# Nanobody variants against a Pam3 gp18 domain-containing protein

The target was the cyanophage baseplate Pam3 plug gp18 domain-containing protein from Peptoniphilus.

Target sequence: MKFINIDKNQIPYEFEIVLDNSTFQFELNYNSVGDFFTVSLKKDHVKIIDNYKVVYNVELFENLKHLGVPKVVIKPFDTTGTANKADYENMNEDVFLYVLDT

Starting nanobody, numbered sequentially along the chain: QVKLQESGGGLVQPGESLTLSCAVSVRISDDLDIGWYRQAPGKQREMVASILGEEIKMYLDSVKGRFTVSRDNTKNTVKLQMNSLKPEDTAIYYCNASELEDNKPKEYWGQGTQVTVSS

Predicted complex (target, then binder):
Amino acid sequence: MKFINIDKNQIPYEFEIVLDNSTFQFELNYNSVGDFFTVSLKKDHVKIIDNYKVVYNVELFENLKHLGVPKVVIKPFDTTGTANKADYENMNEDVFLYVLDT
Amino acid sequence: QVKLQESGGGLVQPGESLTLSCAVSVRISDDLDIGWYRQAPGKQREMVASILGEEIKMYLDSVKGRFTVSRDNTKNTVKLQMNSLKPEDTAIYYCNASELEDNKPKEYWGQGTQVTVSS
Repeated sequence: MKFINIDKNQIPYEFEIVLDNSTFQFELNYNSVGDFFTVSLKKDHVKIIDNYKVVYNVELFENLKHLGVPKVVIKPFDTTGTANKADYENMNEDVFLYVLDT
Repeated sequence: QVKLQESGGGLVQPGESLTLSCAVSVRISDDLDIGWYRQAPGKQREMVASILGEEIKMYLDSVKGRFTVSRDNTKNTVKLQMNSLKPEDTAIYYCNASELEDNKPKEYWGQGTQVTVSS
């Protein structure tokens, strides 16, 4: 399984995915009040999603597919089944942003 | 076991270009994520560019438009074309590969190649 290998010590962490002649820019941020990560998304330098909450075992942008998001499935989960949330402590330790092809 | 060997580092002037190459000891499958990381003195290692599944290329925002990652499956190599180099690009550049082994991510690292952009 493919995964996005983030560095949670470099937040905000920015990267882009080039897919189907479009450039998708991701910005990973952390909300210390609620202990969760967010992702903002630009398509071809235009922000289309702002601070989408990263939720355990929920596909990124699952409810926003109509906004022209990249045609990949990115989902945070723990393959060992031990974790049940995505937080600062377990992100990139037990919980990873897996990339699943469709 | 995946082995990685970097080449192409050196000393250049601002605005010049370099091409880094990473030789991969195994066939590059769609499940093998291959990328470039860099570490400048006193900073943590950061992802610069990577290739996931031929069509998914990831770039650090600060290098976008200047750096291009590509793979050559016939030569089992991944290349980083670095154009318009700046002093802030000075770092040790590492090739990294990652795959899933026994349901856990496993990473492989090269030994690194120094890139120095003089002022």

All structures and binding effects described here were predicted by computation, not measured in a laboratory.

## S to A at position 98

The mutation replaced the binder's S98, a CDR3 residue that rested against target F3. In this variant, predicted recognition of the target was improved over the starting design, and it became the current lead. A98 only grazed target N5, so contacts did not explain the gain. Losing a hydroxyl may have suited the nonpolar surroundings of target F3.

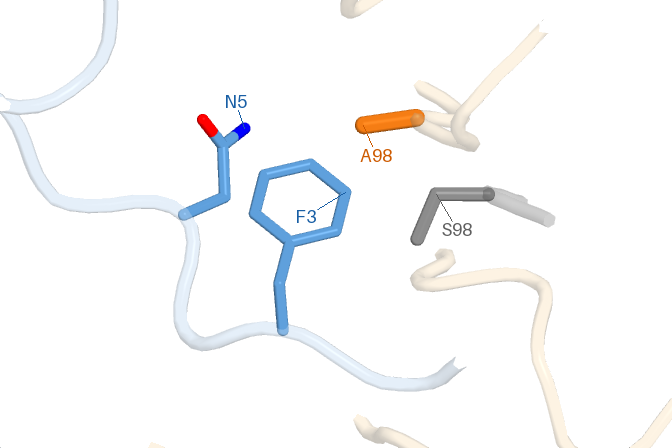
S to A at position 98 beside target F3 and N5, with the old side chain gray, the new one orange and target residues blue. Each close-up shows one of several predicted models, with close polar atoms joined by dashes; the discussion ignores those that don't recur across predictions.

## L to H at position 52, E to A at 55, A to G at 98

In CDR2, L52 lay against target K2 and E55 brushed target V18 and L19, while A98 grazed target N5. Introduced together, the mutations were a large setback for predicted binding. The variant had no reliable placement on the target. A polar ring at 52 or a looser backbone at 98 could have contributed, but the effects were inseparable.

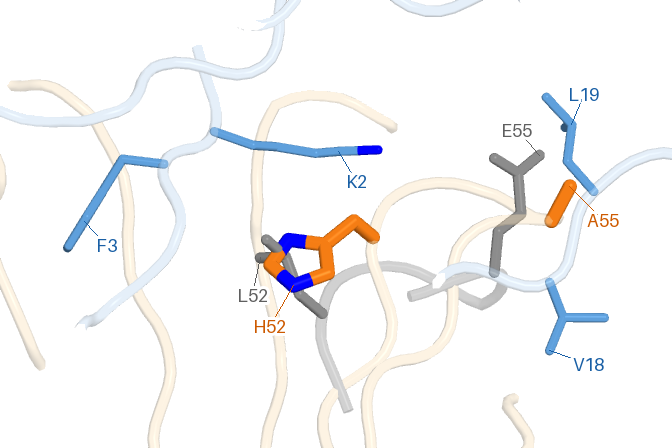
L to H at 52 and E to A at 55, with target K2, F3, V18 and L19.

## I to H at position 56, N to W at 103

CDR2's I56 sat against target I17 and V99, and CDR3's N103 hydrogen-bonded to target T79. Relative to the current lead, the variant was predicted to bind far worse. Its orientation was uncertain. Histidine plausibly fitted poorly against two aliphatic side chains, though neither mutation was isolated.

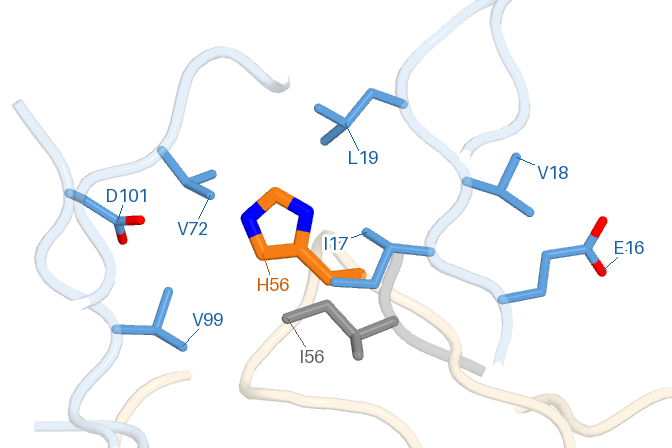
I to H at 56, with target I17, V18, L19 and V99.

## E to A at position 55, I to M at 56, P to G at 105

Binder E55 skimmed target V18 and L19, I56 met target I17 and V99, and CDR3's P105 leaned on target F96. When evaluated, this variant was predicted to bind much more weakly than the current lead. No dependable complex emerged. Methionine lacks isoleucine's branching and glycine lacks proline's ring, so either nonpolar contact might have suffered.

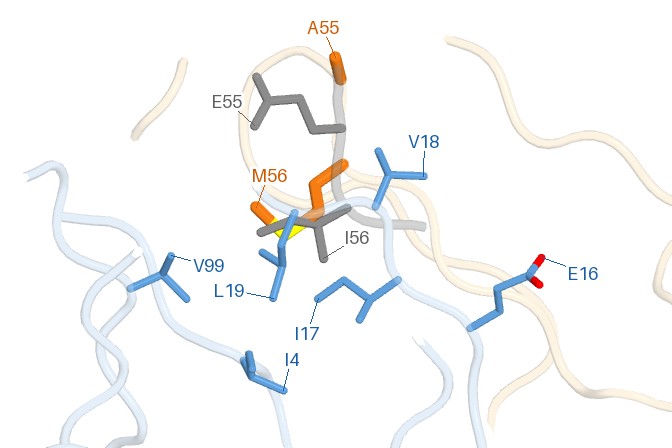
I to M at 56 and E to A at 55, with target I17, V18, L19 and V99.

## E to M at position 55, I to V at 56

These mutations replaced the peripheral E55 and shortened I56, the binder's contact with target I17 and V99. In the predictions, the pair appeared to compromise binding severely. The binding arrangement was unresolved. Every variant that altered I56 had fared badly, suggesting a need for its particular shape, although each also carried other mutations.

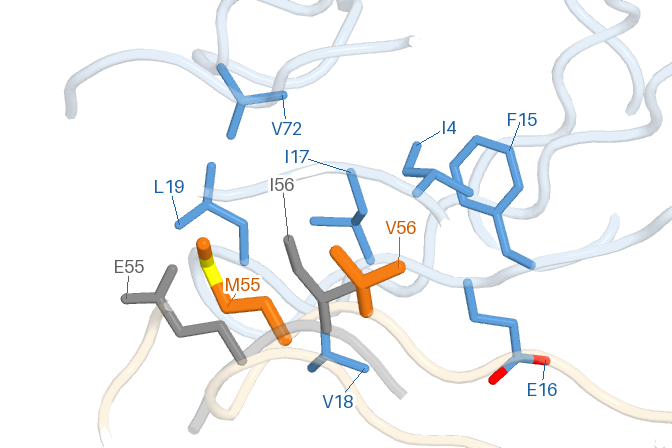
I to V at 56 and E to M at 55, with target I17, V18 and L19.

## D to L at position 31, L to D at 100, N to S at 103

CDR1's D31 lay against target M1 and hydrogen-bonded to its backbone. CDR3's L100 nestled against target F3, F96 and Y98, and N103 bonded to target T79. The variant's predicted affinity was lower than that of the current lead.

Neither L31 nor D100 held a lasting contact, while S103 made a backbone hydrogen bond to target T79. New contacts from binder L32 to target F3 and binder K104 to target T80 evidently did not compensate. A carboxylate facing three aromatic rings was one likely cost, and the lost bond to target M1 another.

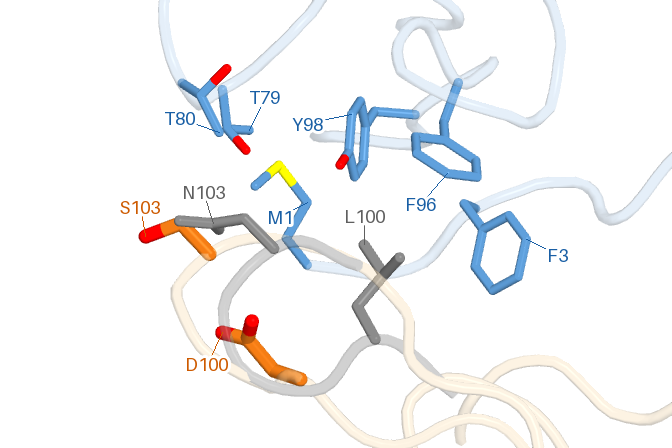
N to S at 103 and L to D at 100, with target F3, T79, F96 and Y98.

## Y to R at position 59, P to M at 105

CDR2's Y59 lightly touched target E16, and P105 rested on target F96. In this variant, predicted recognition was far poorer than in the current lead. It could not be placed with confidence. Arginine might have been expected to suit the nearby glutamate, but any such attraction did not rescue the pair.

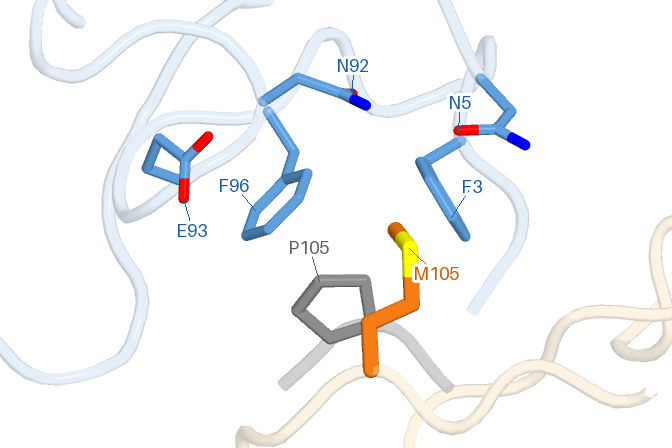
P to M at 105, with the variant laid onto the earlier design's pose near target F3, E93 and F96.

## K to I at position 57

CDR2's K57 made only glancing contact with target E16. Introduced into this binder, isoleucine was roughly neutral for predicted binding, and it was not kept. I57 formed a backbone-to-backbone hydrogen bond with target V18, and binder Y59 settled against the same valine. Such bonds need no particular side chain, which may explain the tolerance.

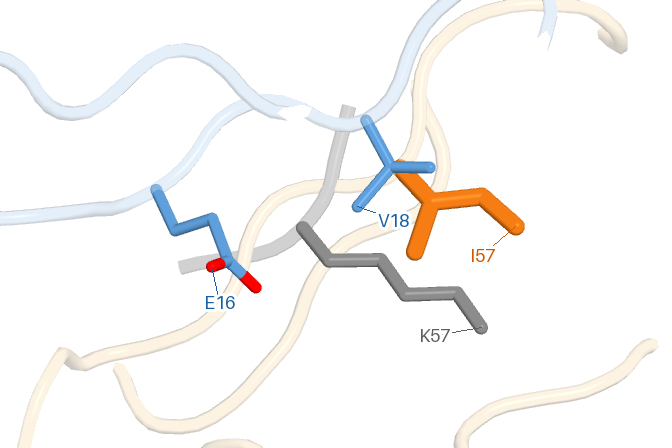
K to I at 57, with target E16 and V18.

## D to N at position 30, Y to A at 59

CDR1's D30 just reached target K2, and Y59 just reached target E16. Relative to the current lead, the variant was predicted to bind far worse. It yielded no trustworthy complex. Those faint contacts hardly explained the drop, but both variants lacking Y59 had fallen sharply, hinting that its ring mattered.

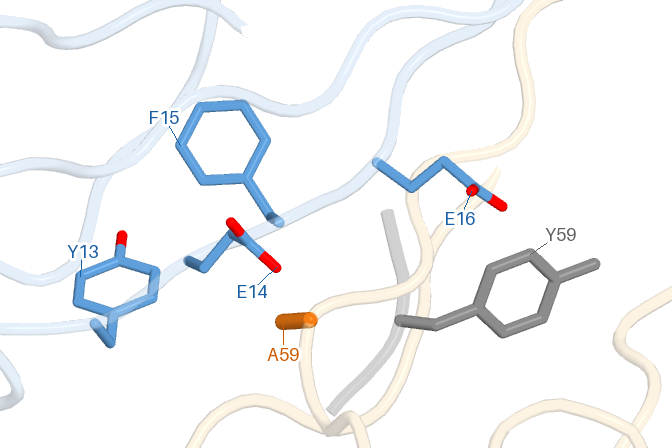
Y to A at 59, with target Y13, E14, F15 and E16.

## K to N at position 57, N to W at 103

Binder K57 brushed target E16, and N103 hydrogen-bonded to target T79. On evaluation, the variant was predicted to bind about as strongly as the current lead, which was retained.

N57 paired backbones with target V18, and W103 made a backbone bond to target T79. Binder Y59 met target V18, and binder D30 gained a salt bridge to target K2 but also approached the like-charged target D101. Since W103 was tolerated here, histidine at 56 became the likelier cause of the earlier loss.

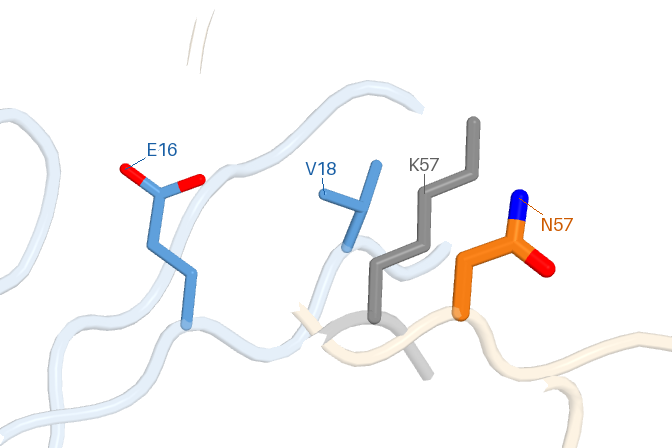
K to N at 57, with target E16 and V18.

## D to N at position 31, Y to R at 59, L to F at 100

Binder D31 bonded to the backbone of target M1, Y59 skimmed target E16, and L100 sat against target F3, F96 and Y98. The combination appeared to compromise predicted binding heavily. Its position on the target was undetermined. Phenylalanine may have been too bulky, but replacing Y59 had already accompanied large losses.

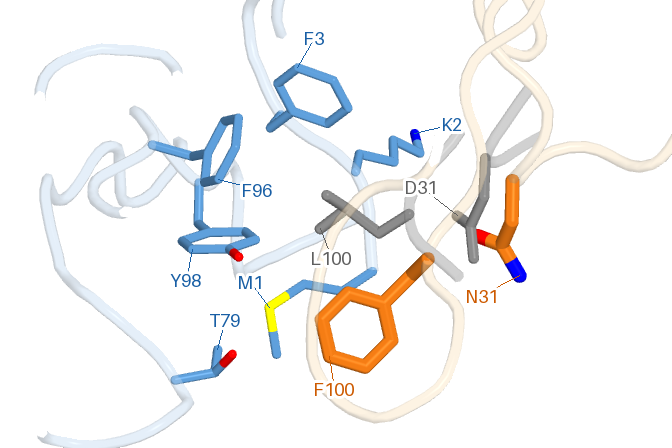
L to F at 100 and D to N at 31, with target M1, F3, F96 and Y98.

## L to R at position 100

This mutation replaced only L100, the binder's contact with the aromatic cluster of target F3, F96 and Y98. The variant's predicted affinity was far lower than that of the current lead. No credible arrangement was found. The cluster apparently preferred a compact nonpolar group to a long charged one, consistent with the aspartate variant.

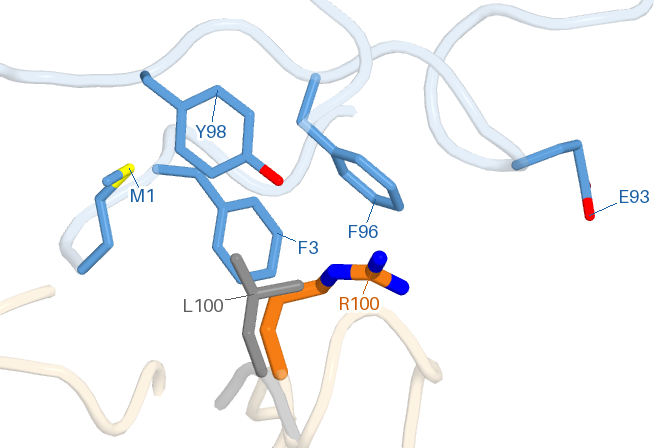
L to R at 100, with target F3, F96 and Y98.

## D to N at position 33

CDR1's D33 made slight contact with target N5. In this variant, predicted recognition was improved, and it became the current lead.

N33 hydrogen-bonded to the backbone of target F3 and lay against target N5. Binder D31, M47 and L52 gained contacts with target K2, Y13 and I4, respectively. Unlike a charged carboxylate, an amide can donate a hydrogen bond and is cheaper to bury, which probably suited this spot.

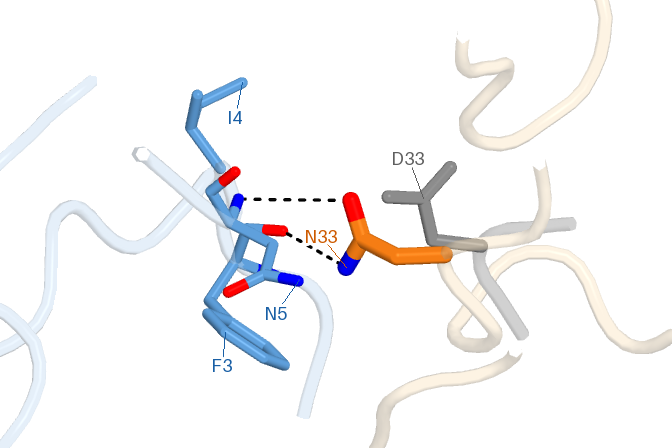
D to N at 33, with target F3, I4 and N5.

## K to Y at position 57, N to G at 103

In the current lead, K57 paired backbones with target E16, while N103 bonded to target T79 and touched target T80. Introduced together, the mutations were an improvement for predicted binding, and both were carried forward.

Y57 bonded to the backbone of target V18 and also lay against that residue. G103 only brushed target T79, E93 and F96, and binder I56 lost a contact with target I4. The ring may have added useful nonpolar surface, but glycine's flexibility could also have helped.

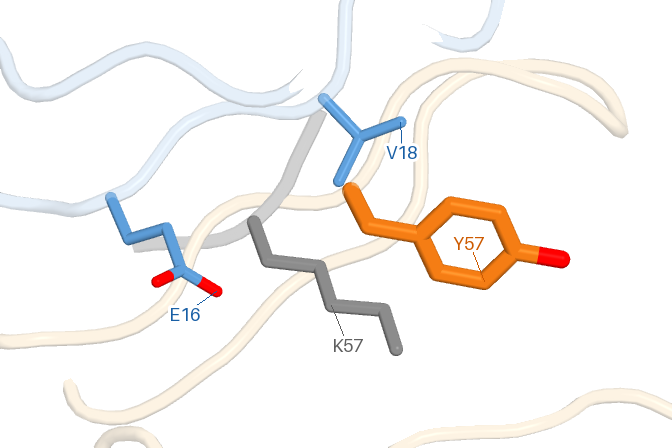
K to Y at 57, with target E16 and V18.

## L to I at position 52, L to I at 100, P to L at 105

Binder L52 touched target K2, L100 met target F3, F96 and Y98, and P105 rested on target F96. Relative to the current lead, the variant was predicted to bind better, and it took over.

I52 spanned target K2, F3 and I4, I100 kept all three aromatic partners, and L105 reached both target F3 and F96. Binder N33 shifted its packing from target N5 to F3, and Y59 met target V18. In exchange, binder D31 stopped packing against target M1, M47 lost a backbone bond to target Q10, and E55 neared the like-charged target D20. Fuller enclosure of target F3 was a plausible reason for the gain, though no mutation could be credited alone.

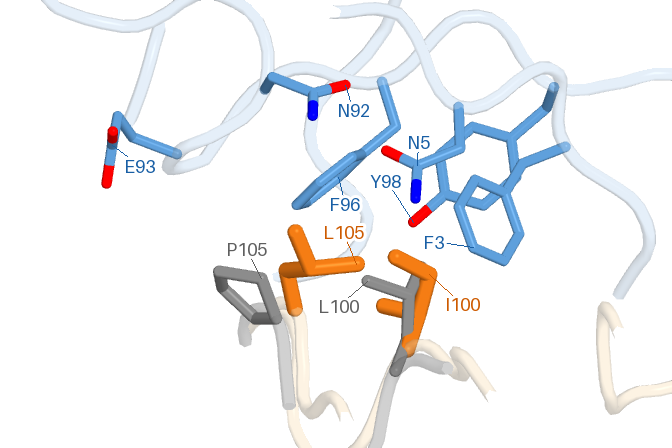
L to I at 100 and P to L at 105, with target F3, F96 and Y98.

## N to I at position 33

Binder N33 lay against target F3 and hydrogen-bonded to its backbone. When evaluated, the variant was predicted to bind more weakly than the current lead. I33 kept the packing but lost the bond, supporting the inference that this position needed a neutral polar group.

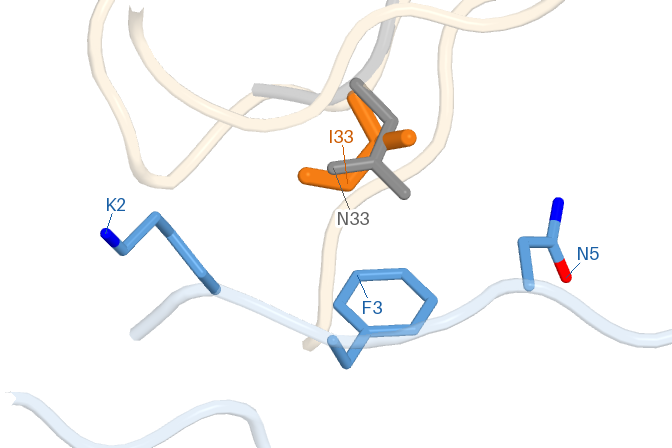
N to I at 33, with target K2, F3 and N5.

## I to V at position 56

By now, binder I56 only grazed target K2, I17, V18, L19 and V99. In the predictions, valine appeared to compromise binding.

V56 sat against target F15 and I17, and binder D31, N33 and M47 regained their earlier contacts. Binder E55 left target D20, but I52 lost target F3 and Y57 lost its backbone bond to target V18. The shorter side chain seemingly let CDR2 slip out of its preferred alignment.

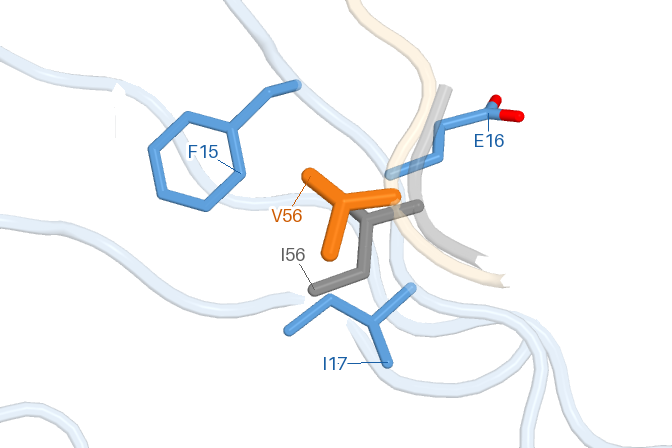
I to V at 56, with the old binder laid onto the new pose beside target F15, E16 and I17.

## Y to H at position 59

Binder Y59 paired backbones with target E16 and lay against target V18. The variant's predicted affinity was lower than that of the current lead.

H59 instead hydrogen-bonded to target Y13 and touched target Y13 and F15. Binder Y57 moved onto target I4, F15 and I17, losing its bond to target V18, while M58 left target I4 and E55 left target D20. Tyrosine probably helped hold CDR2 in register with the target strand.

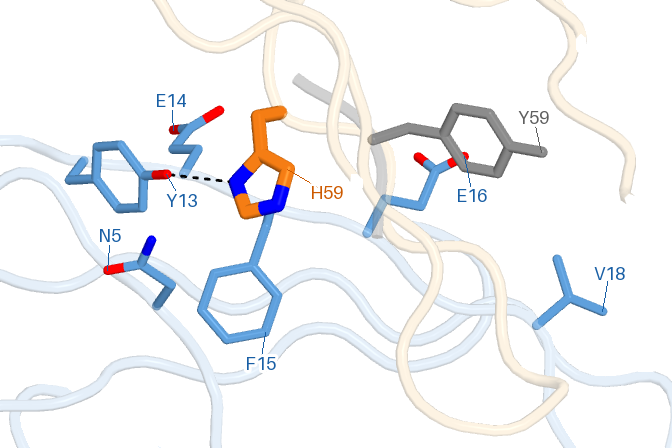
Y to H at 59, with target Y13, F15, E16 and V18.

## Best design and what the predictions favor

The best design carried N33, I52, Y57, A98, I100, G103 and L105. It was predicted to bind far better than the start, with a confidently modelled interface.

Final sequence: QVKLQESGGGLVQPGESLTLSCAVSVRISDDLNIGWYRQAPGKQREMVASIIGEEIYMYLDSVKGRFTVSRDNTKNTVKLQMNSLKPEDTAIYYCNAAEIEDGKLKEYWGQGTQVTVSS

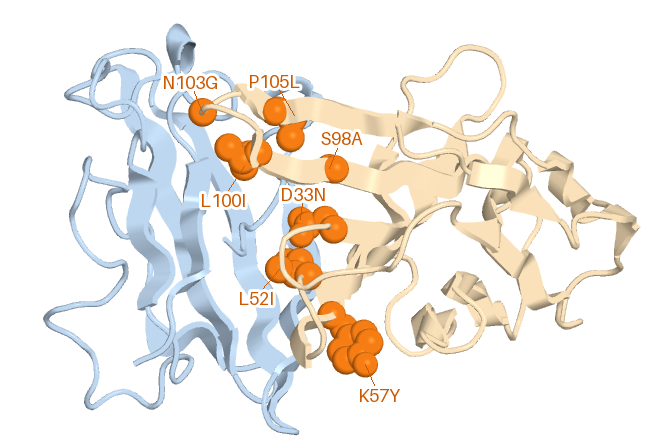
The whole final complex, with the target pale blue, the binder pale orange and side chains differing from the start as orange spheres.

The predictions favor aliphatic side chains around the target's aromatic cluster: isoleucine or leucine at binder position 100 against target F3, F96 and Y98, supported by I52 and L105. Along the target's N-terminal backbone, they favor asparagine at binder position 33, with D31 bonding to target M1. Alanine is preferred to serine at binder position 98.

They also favor backbone pairing of binder Y57, Y59 and D61 with target V18, E16 and E14, while binder M58 covers target I4, F15 and I17. Binder positions 57 and 103 tolerate varied side chains. The predictions argue against charge at position 100, aspartate or isoleucine at 33, and replacing I56 or Y59, even when the substitute makes new contacts.